# Fitting a minibinder to a bacterial SET domain protein

How does a small helical protein cover a surface that mixes oil, charge and bare backbone? This site, on a SET domain-containing protein from a Gemmatimonadota bacterium, has leucines and aromatic rings beside acidic side chains and glycine-bearing loops. A binder has to bury the greasy parts without leaving polar groups cut off from water and short of partners.

Target sequence: MFLIPTYVGPSAIHGYGVFTAVPIAANTVIWQFVEGVDLRLSEGDLLAVPPQIRAPLRSYCYREESGAYVLCGDNAKFMNHSVRPSCDDDGVATVVPRDLPVGAELTCDYRAFDYDTINGRGEWFTATAAR

Starting minibinder, 75 residues: QPPPLSRRELERKAQALIELYERGDNEAFYRLIARAVQDGEYELAVEVYDYLARRYPDDIAFAAFKDVIRRRQQQ

Co-folded model of the target and the binder:
Amino acid sequence: MFLIPTYVGPSAIHGYGVFTAVPIAANTVIWQFVEGVDLRLSEGDLLAVPPQIRAPLRSYCYREESGAYVLCGDNAKFMNHSVRPSCDDDGVATVVPRDLPVGAELTCDYRAFDYDTINGRGEWFTATAAR
Amino acid sequence: QPPPLSRRELERKAQALIELYERGDNEAFYRLIARAVQDGEYELAVEVYDYLARRYPDDIAFAAFKDVIRRRQQQ
């Protein structure tokens, strides 16, 4: 769950991205996993959703080392990848390491937390890989 | 553990949460729905997400959350 106000808009990186609606001070935690907004999904949980949305839904998830799929329920699922990210992420929390102005794009390096990306299975990654 | 809500109380609470989302108060919506799930109010959460999945089909997460939370209610 984002802990600060955000909005979705056109991105210079890829399609649409997530932007801060407020200035952010350095060392601010801006995202944290919150049960009920964010869910850890098993393979059985994915099979419980309608088949028509199953593949698109997986494309919004990142993969934990446990094999669980993590779905962010808010704007965090639209956050773009960058090799020079504005945010530091470990899959548990997202921290802004330097001051960001209002309207800055919030980006993360998927290699820091997404287990499929770490292991070279980044099929979830390909849509945003053009960064 | 909170007692189960009456059907009328459930519908009123669900409508209040839905109104938060529809007027754009997304931070308040997400904080309250998260609290409901964490407190085990799964029937309330399912009611809200079922409505939102039908109303806003472009956000496929609502249908997924409804189905996953309902499965947890059965545990």
């Amino acid at each position: 769950m984002f802990l600060i106000p955000t909005y979705v808009g056109p991105s210079a990186i890829h399609g649409y991205g997530v932007f801060t609606a407020v200035p952010i001070a350095a060392n601010t935690v801006i995202w944290q996993f919150v049960e009920g907004v964010d869910l850890r999904l098993s393979e059985g949980d994915l099979l419980a959703v309608p088949p028509q949305i199953r593949a698109p839904l997986r494309s919004y998830c990142y993969r934990e080392e446990s094999g669980a799929y993590v779905l962010c329920g808010d704007n965090a699922k639209f956050m773009n990848h960058s090799v020079r990210p504005s945010c530091d992420d470990d899959g548990v929390a997202t921290v802004v390491p330097r001051d960001l102005p209002v309207g800055a794009e919030l980006t993360c390096d998927y290699r820091a937390f997404d287990y499929d990306t770490i292991n070279g299975r980044g099929e979830w990654f390909t849509a945003t890989a053009a960064r | 553990q909170p007692p189960p809500l009456s059907r009328r109380e459930l519908e009123r609470k669900a409508q209040a949460l839905i109104e938060l989302y529809e007027r754009g108060d997304n931070e308040a919506f997400y904080r309250l729905i998260a609290r409901a799930v964490q407190d085990g109010e799964y029937e309330l959460a399912v009611e809200v997400y079922d409505y939102l999945a039908r109303r806003y089909p472009d956000d496929i997460a609502f249908a997924a959350f409804k189905d996953v939370i309902r499965r947890r209610q059965q545990q």

The structures and binding effects here all come from a structure prediction model, so they are presumably sensible guesses, not measurements.

At the start, binder helix 2 lies along the target loop from E35 to V37, while helix 4 covers target L39, L41, L57 and L71. Each round makes one mutation in the running best, which is replaced only when the variant is predicted to do better.

## The charged residues of helix 4

Problem: Does the R72S variant lose or gain affinity relative to the starting design?

Solution: It is predicted to lose affinity, so R72 stays. This helix 4 arginine forms a salt bridge with target E35 and a hydrogen bond to the backbone of target R40. Serine is uncharged and probably too short to reach, but the variant has no reliable pose in which to check.

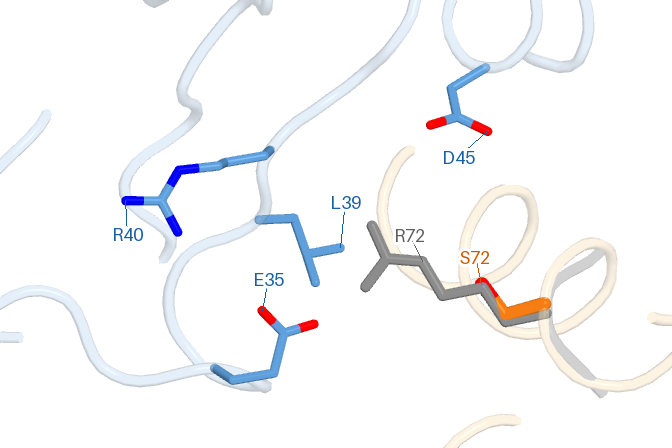
R72S, laid onto the earlier design's pose, with the old side chain gray, the new one orange and target E35, L39, R40 and D45 blue. Only one of the repeated predictions is pictured each time, with dashes for its possible hydrogen bonds; only those that persist from model to model count as bonds in the text.

Problem: Can the D67A variant out-bind the running best?

Solution: Yes, by a large predicted margin, and it becomes the running best. Binder D67 only grazes target A48, V49 and P50. Alanine settles against V49, and binder R71 gains contact with target G44. A methyl group probably suits this nonpolar patch better than a carboxylate, which is costly to pull out of water.

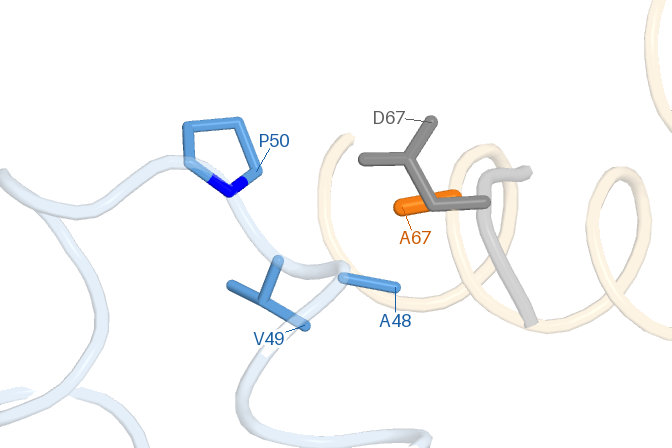
D67A beside target A48, V49 and P50.

## Across both helices

Problem: Is binding preserved, improved or reduced following A34I?

Solution: Predicted binding is greatly reduced. Binder A34, on helix 2, sits just off the target loop from V34 to V37. Isoleucine reaches target V34 and V37, but binder Y30 and Q38 lose their hydrogen bonds to the target backbone. Despite some new contacts elsewhere, the extra bulk seems to disturb how the helix sits.

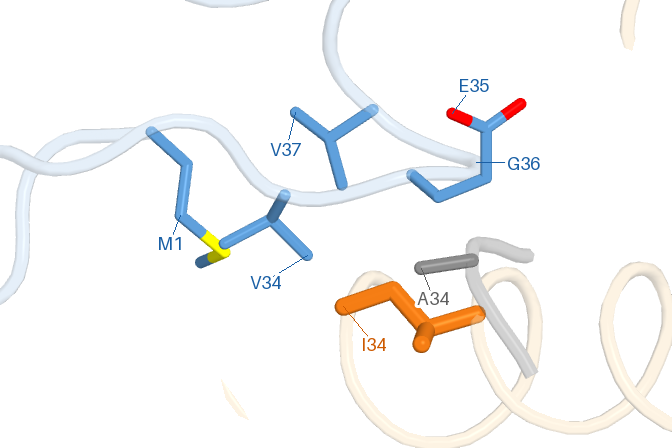
A34I with target M1, V34, E35, G36 and V37.

Problem: Does A67N impair binding to the target?

Solution: Yes, modelled binding is impaired, so A67 stays. Asparagine still touches target V49, but binder R71 loses its contact with target G44. Both aspartate and its neutral counterpart trail alanine, which suggests that size or polarity matters here, beyond charge alone.

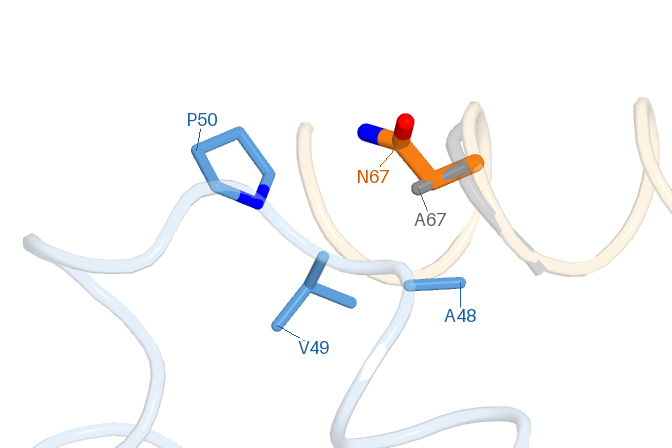
A67N beside target A48, V49 and P50.

Problem: Would V37L make the binder better?

Solution: Probably not; it looks worse in the prediction. The binder's V37, on helix 2, rests on target G36. Leucine hardly meets that glycine, and neighbouring binder Q38 lets go of target E35. Leucine branches farther from the backbone than valine, a shape that may fit this loop less well.

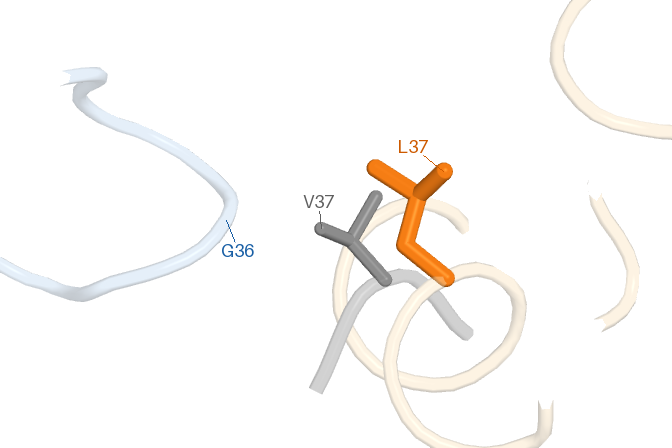
Binder V37L opposite target G36.

## The nonpolar face of helix 4

Problem: Does A64H weaken binding?

Solution: Yes, predicted binding is far weaker. Binder A64 lies against target L57, and there is probably little room for a polar ring among the surrounding leucines. The variant cannot be placed with confidence, so that explanation rests on where the alanine sits.

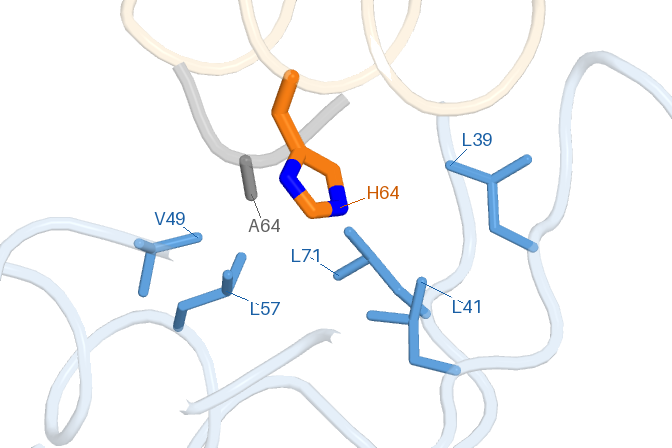
A64H among target L39, L41, V49, L57 and L71.

Problem: Does V68R lose or gain affinity relative to the running best?

Solution: It loses a great deal of predicted affinity. Binder V68 touches target L39, L41 and D45. Arginine adds a salt bridge to D45 but gives up L39, while binder F65 loses target L71 and G73. The new charge pair apparently cannot pay for the disrupted hydrophobic packing.

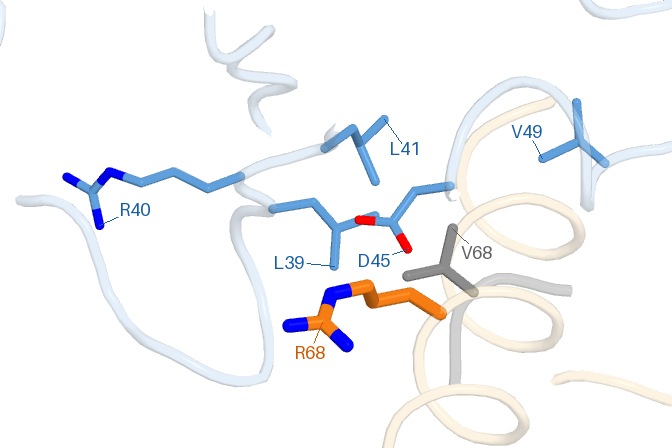
V68R with target L39, R40, L41, D45 and V49.

## Around the target's E35 loop

Problem: Can the Q38E variant out-bind the running best?

Solution: No, it is predicted to fall short. Binder Q38, on helix 2, leans on target E35 and hydrogen-bonds to its backbone. Glutamate makes no lasting contact, and binder R72 loses its salt bridge to E35 too. The likely trouble is that a hydrogen bond donor has become a negative charge beside another acid.

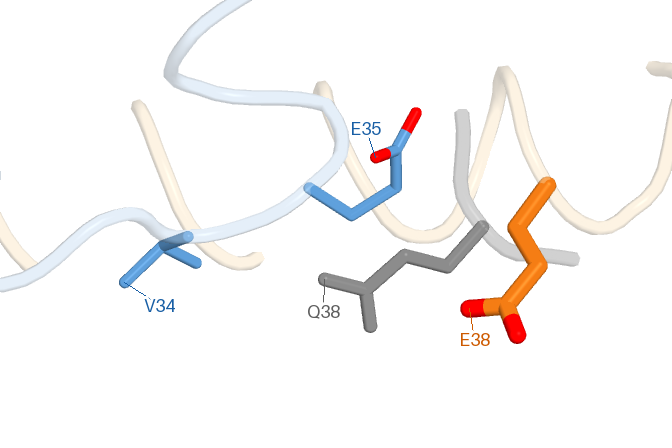
Q38E near target V34 and E35.

Problem: Following R72D, is binding preserved, improved or reduced?

Solution: It is reduced in the model. Aspartate keeps neither of the arginine's links to target E35 and R40, and binder Q38 also parts from E35. Taken with R72S, this points to a need for reach and positive charge at this position.

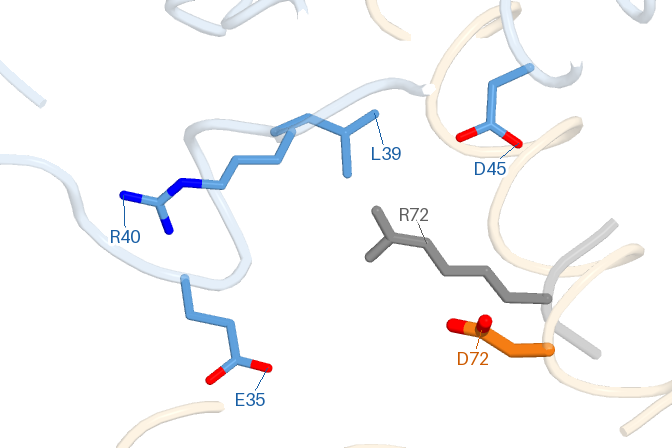
R72D with target E35, L39, R40 and D45.

Problem: Does A34N impair binding?

Solution: Yes, computed binding is badly impaired. Asparagine presses on target G36 and V37, which alanine only brushes, but binder V37 loses target G36 and binder Q38 stops resting on target E35. A polar side chain suffers as isoleucine does, so size is the likelier culprit.

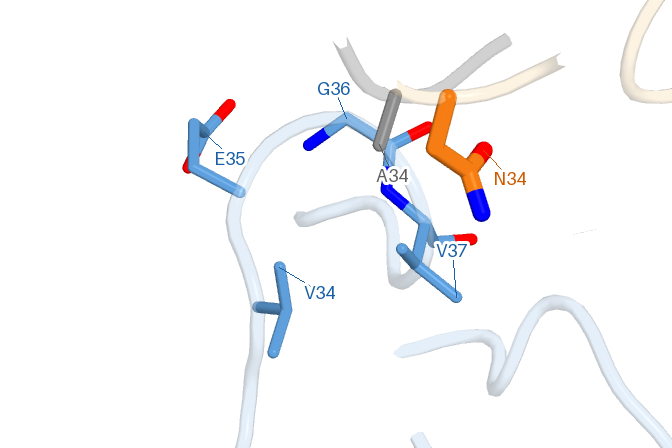
A34N against target V34, E35, G36 and V37.

Problem: Would Y30H make the binder better?

Solution: Probably not; predicted binding looks unchanged, and the running best keeps Y30. This helix 2 tyrosine touches target V37, G73 and D74 and hydrogen-bonds to the G73 backbone. Histidine retains only V37 and D74, suggesting that the link to G73 brings little net benefit.

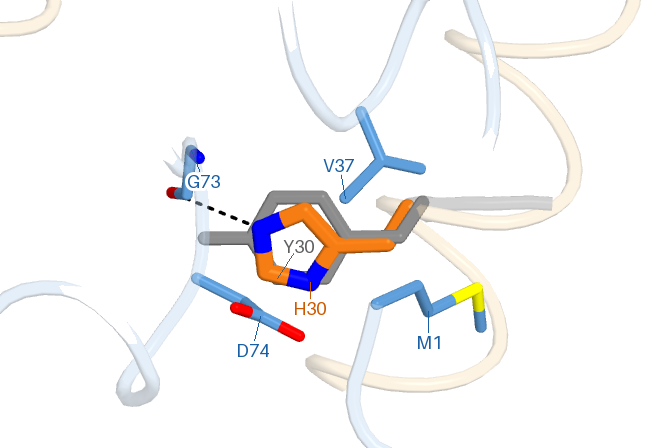
Y30H with target M1, V37, G73 and D74.

## Toward either end of helix 4

Problem: Does A61F weaken binding?

Solution: No, it is predicted to strengthen binding, and it joins D67A in the running best. Binder A61 touches only target K77, whereas phenylalanine also reaches target L57, Y60, L71 and F78. The ring appears to fill a hydrophobic pocket. That seems to outweigh the losses, which include the salt bridge from binder D59 to target K77.

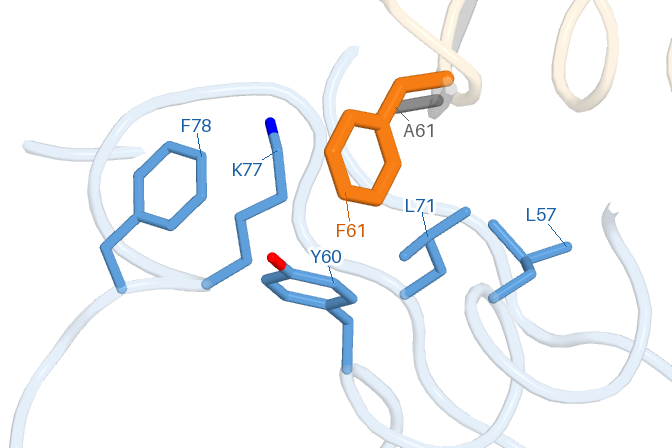
A61F among target L57, Y60, L71, K77 and F78.

Problem: Does R71Y lose or gain affinity relative to this running best?

Solution: Neither gain nor loss is predicted, so R71 stays. The arginine lies against target G44 and D45, forming a salt bridge with the latter. Tyrosine gives up the bridge but still covers both residues and adds target A48, while binder R72 pairs with D45. These exchanges may roughly cancel.

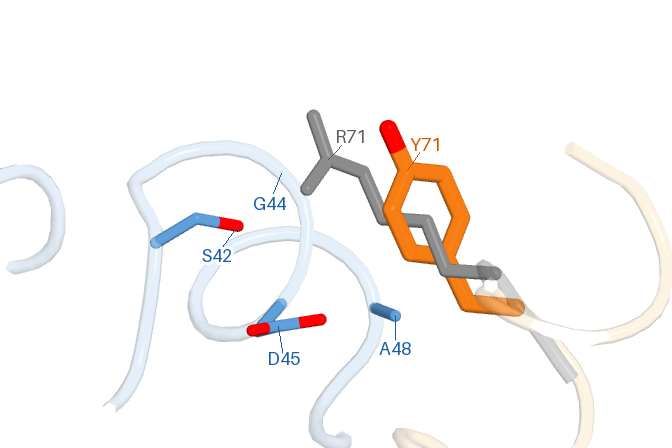
R71Y beside target S42, G44, D45 and A48.

## Where both helices meet target V37

Problem: Can the A34M variant out-bind the running best?

Solution: No, its predicted binding falls far short. In the running best, binder A34 now rests on target G36. Methionine touches target V34 and V37 instead, and binder Y30 and F65 both lose contact with that V37. Even a flexible side chain seems to crowd out its neighbours.

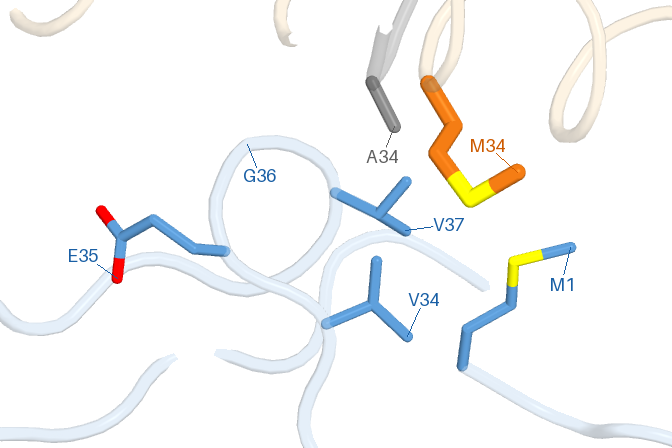
A34M with target M1, V34, E35, G36 and V37.

Problem: Is binding preserved, improved or reduced with A34T?

Solution: It is sharply reduced in the prediction. Threonine trades target G36 for target V37, and binder Y30, V37 and Q38 each lose packing. With no side chain, the target's glycine presumably lets helix 2 come so close that even this modest enlargement is too much.

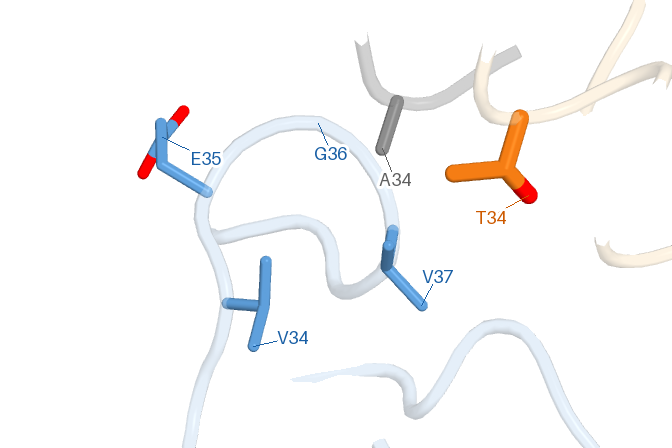
A34T against target V34, E35, G36 and V37.

Problem: Does F65V impair binding to the target?

Solution: Yes, binding is expected to suffer heavily. From helix 4, binder F65 spans target V37, L39, L71 and G73, of which valine reaches only L39. Binder V68 also loses target L41, and binder Q38 loses target E35. Removing the ring probably leaves a hollow in the middle of the interface.

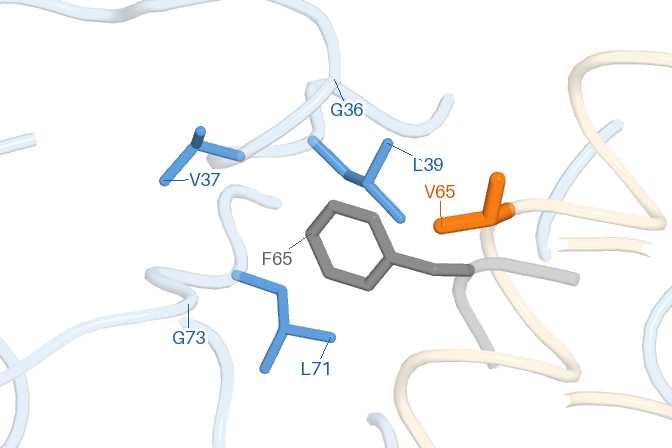
F65V with target G36, V37, L39, L71 and G73.

Problem: Would Y30N make the binder better?

Solution: Probably, yes; predicted binding improves, and the mutation is kept. Asparagine holds on to target V37, leaves target G73 and D74, and picks up target M1. Binder R72 also loses its hydrogen bond to target R40. The M1 contact may help, but these changes do not clearly explain the gain.

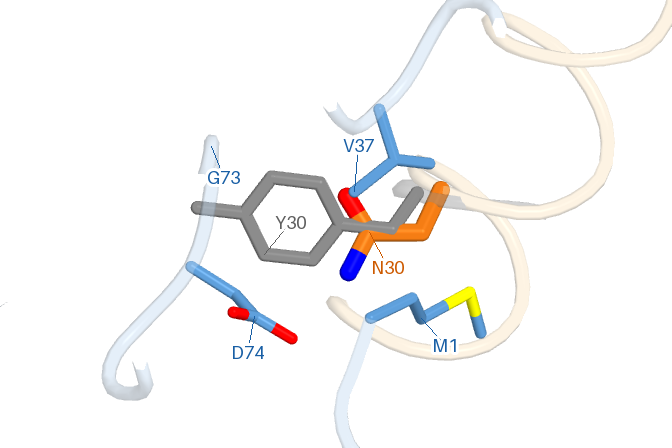
Y30N with target M1, V37, G73 and D74.

## What this target wants

The best design overall carries D67A, A61F and Y30N. It is predicted to bind far better than the start, and its interface is modelled with confidence.

Final sequence: QPPPLSRRELERKAQALIELYERGDNEAFNRLIARAVQDGEYELAVEVYDYLARRYPDDIFFAAFKAVIRRRQQQ

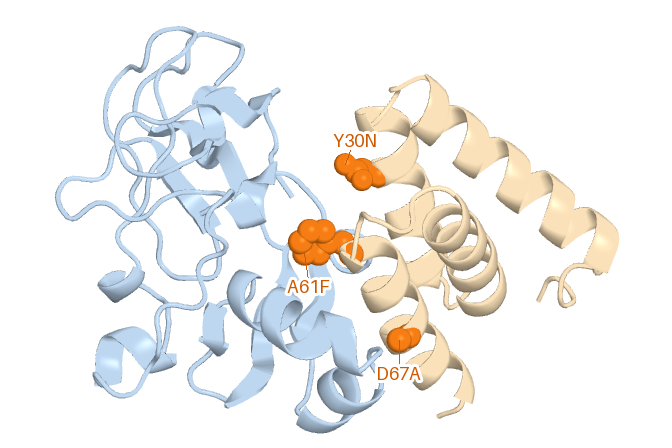
The final complex, with the target pale blue, the binder pale orange and the side chains from Y30N, A61F and D67A as orange spheres.

The predictions favor a hydrophobic face on binder helix 4, with each side chain sized to its spot. Phenylalanine suits position 61, by target Y60 and F78, and position 65, over target L39 and L71. Around these rings, the binder does best with compact residues: A64, A67 and V68. A long, positive side chain at 72 complements target E35, while 71 accepts arginine or tyrosine.

On helix 2, they favor a close fit to the target's G36 loop: alanine at binder position 34, valine at 37 and glutamine at 38 to hydrogen-bond with the backbone. Position 30 needs no ring, and asparagine is the best residue tried there.

The changes to avoid, by these predictions, are enlarging position 34, shrinking 65, putting acids opposite target E35, and placing polar or charged side chains at 64, 67 or 68, even when one offers a new salt bridge.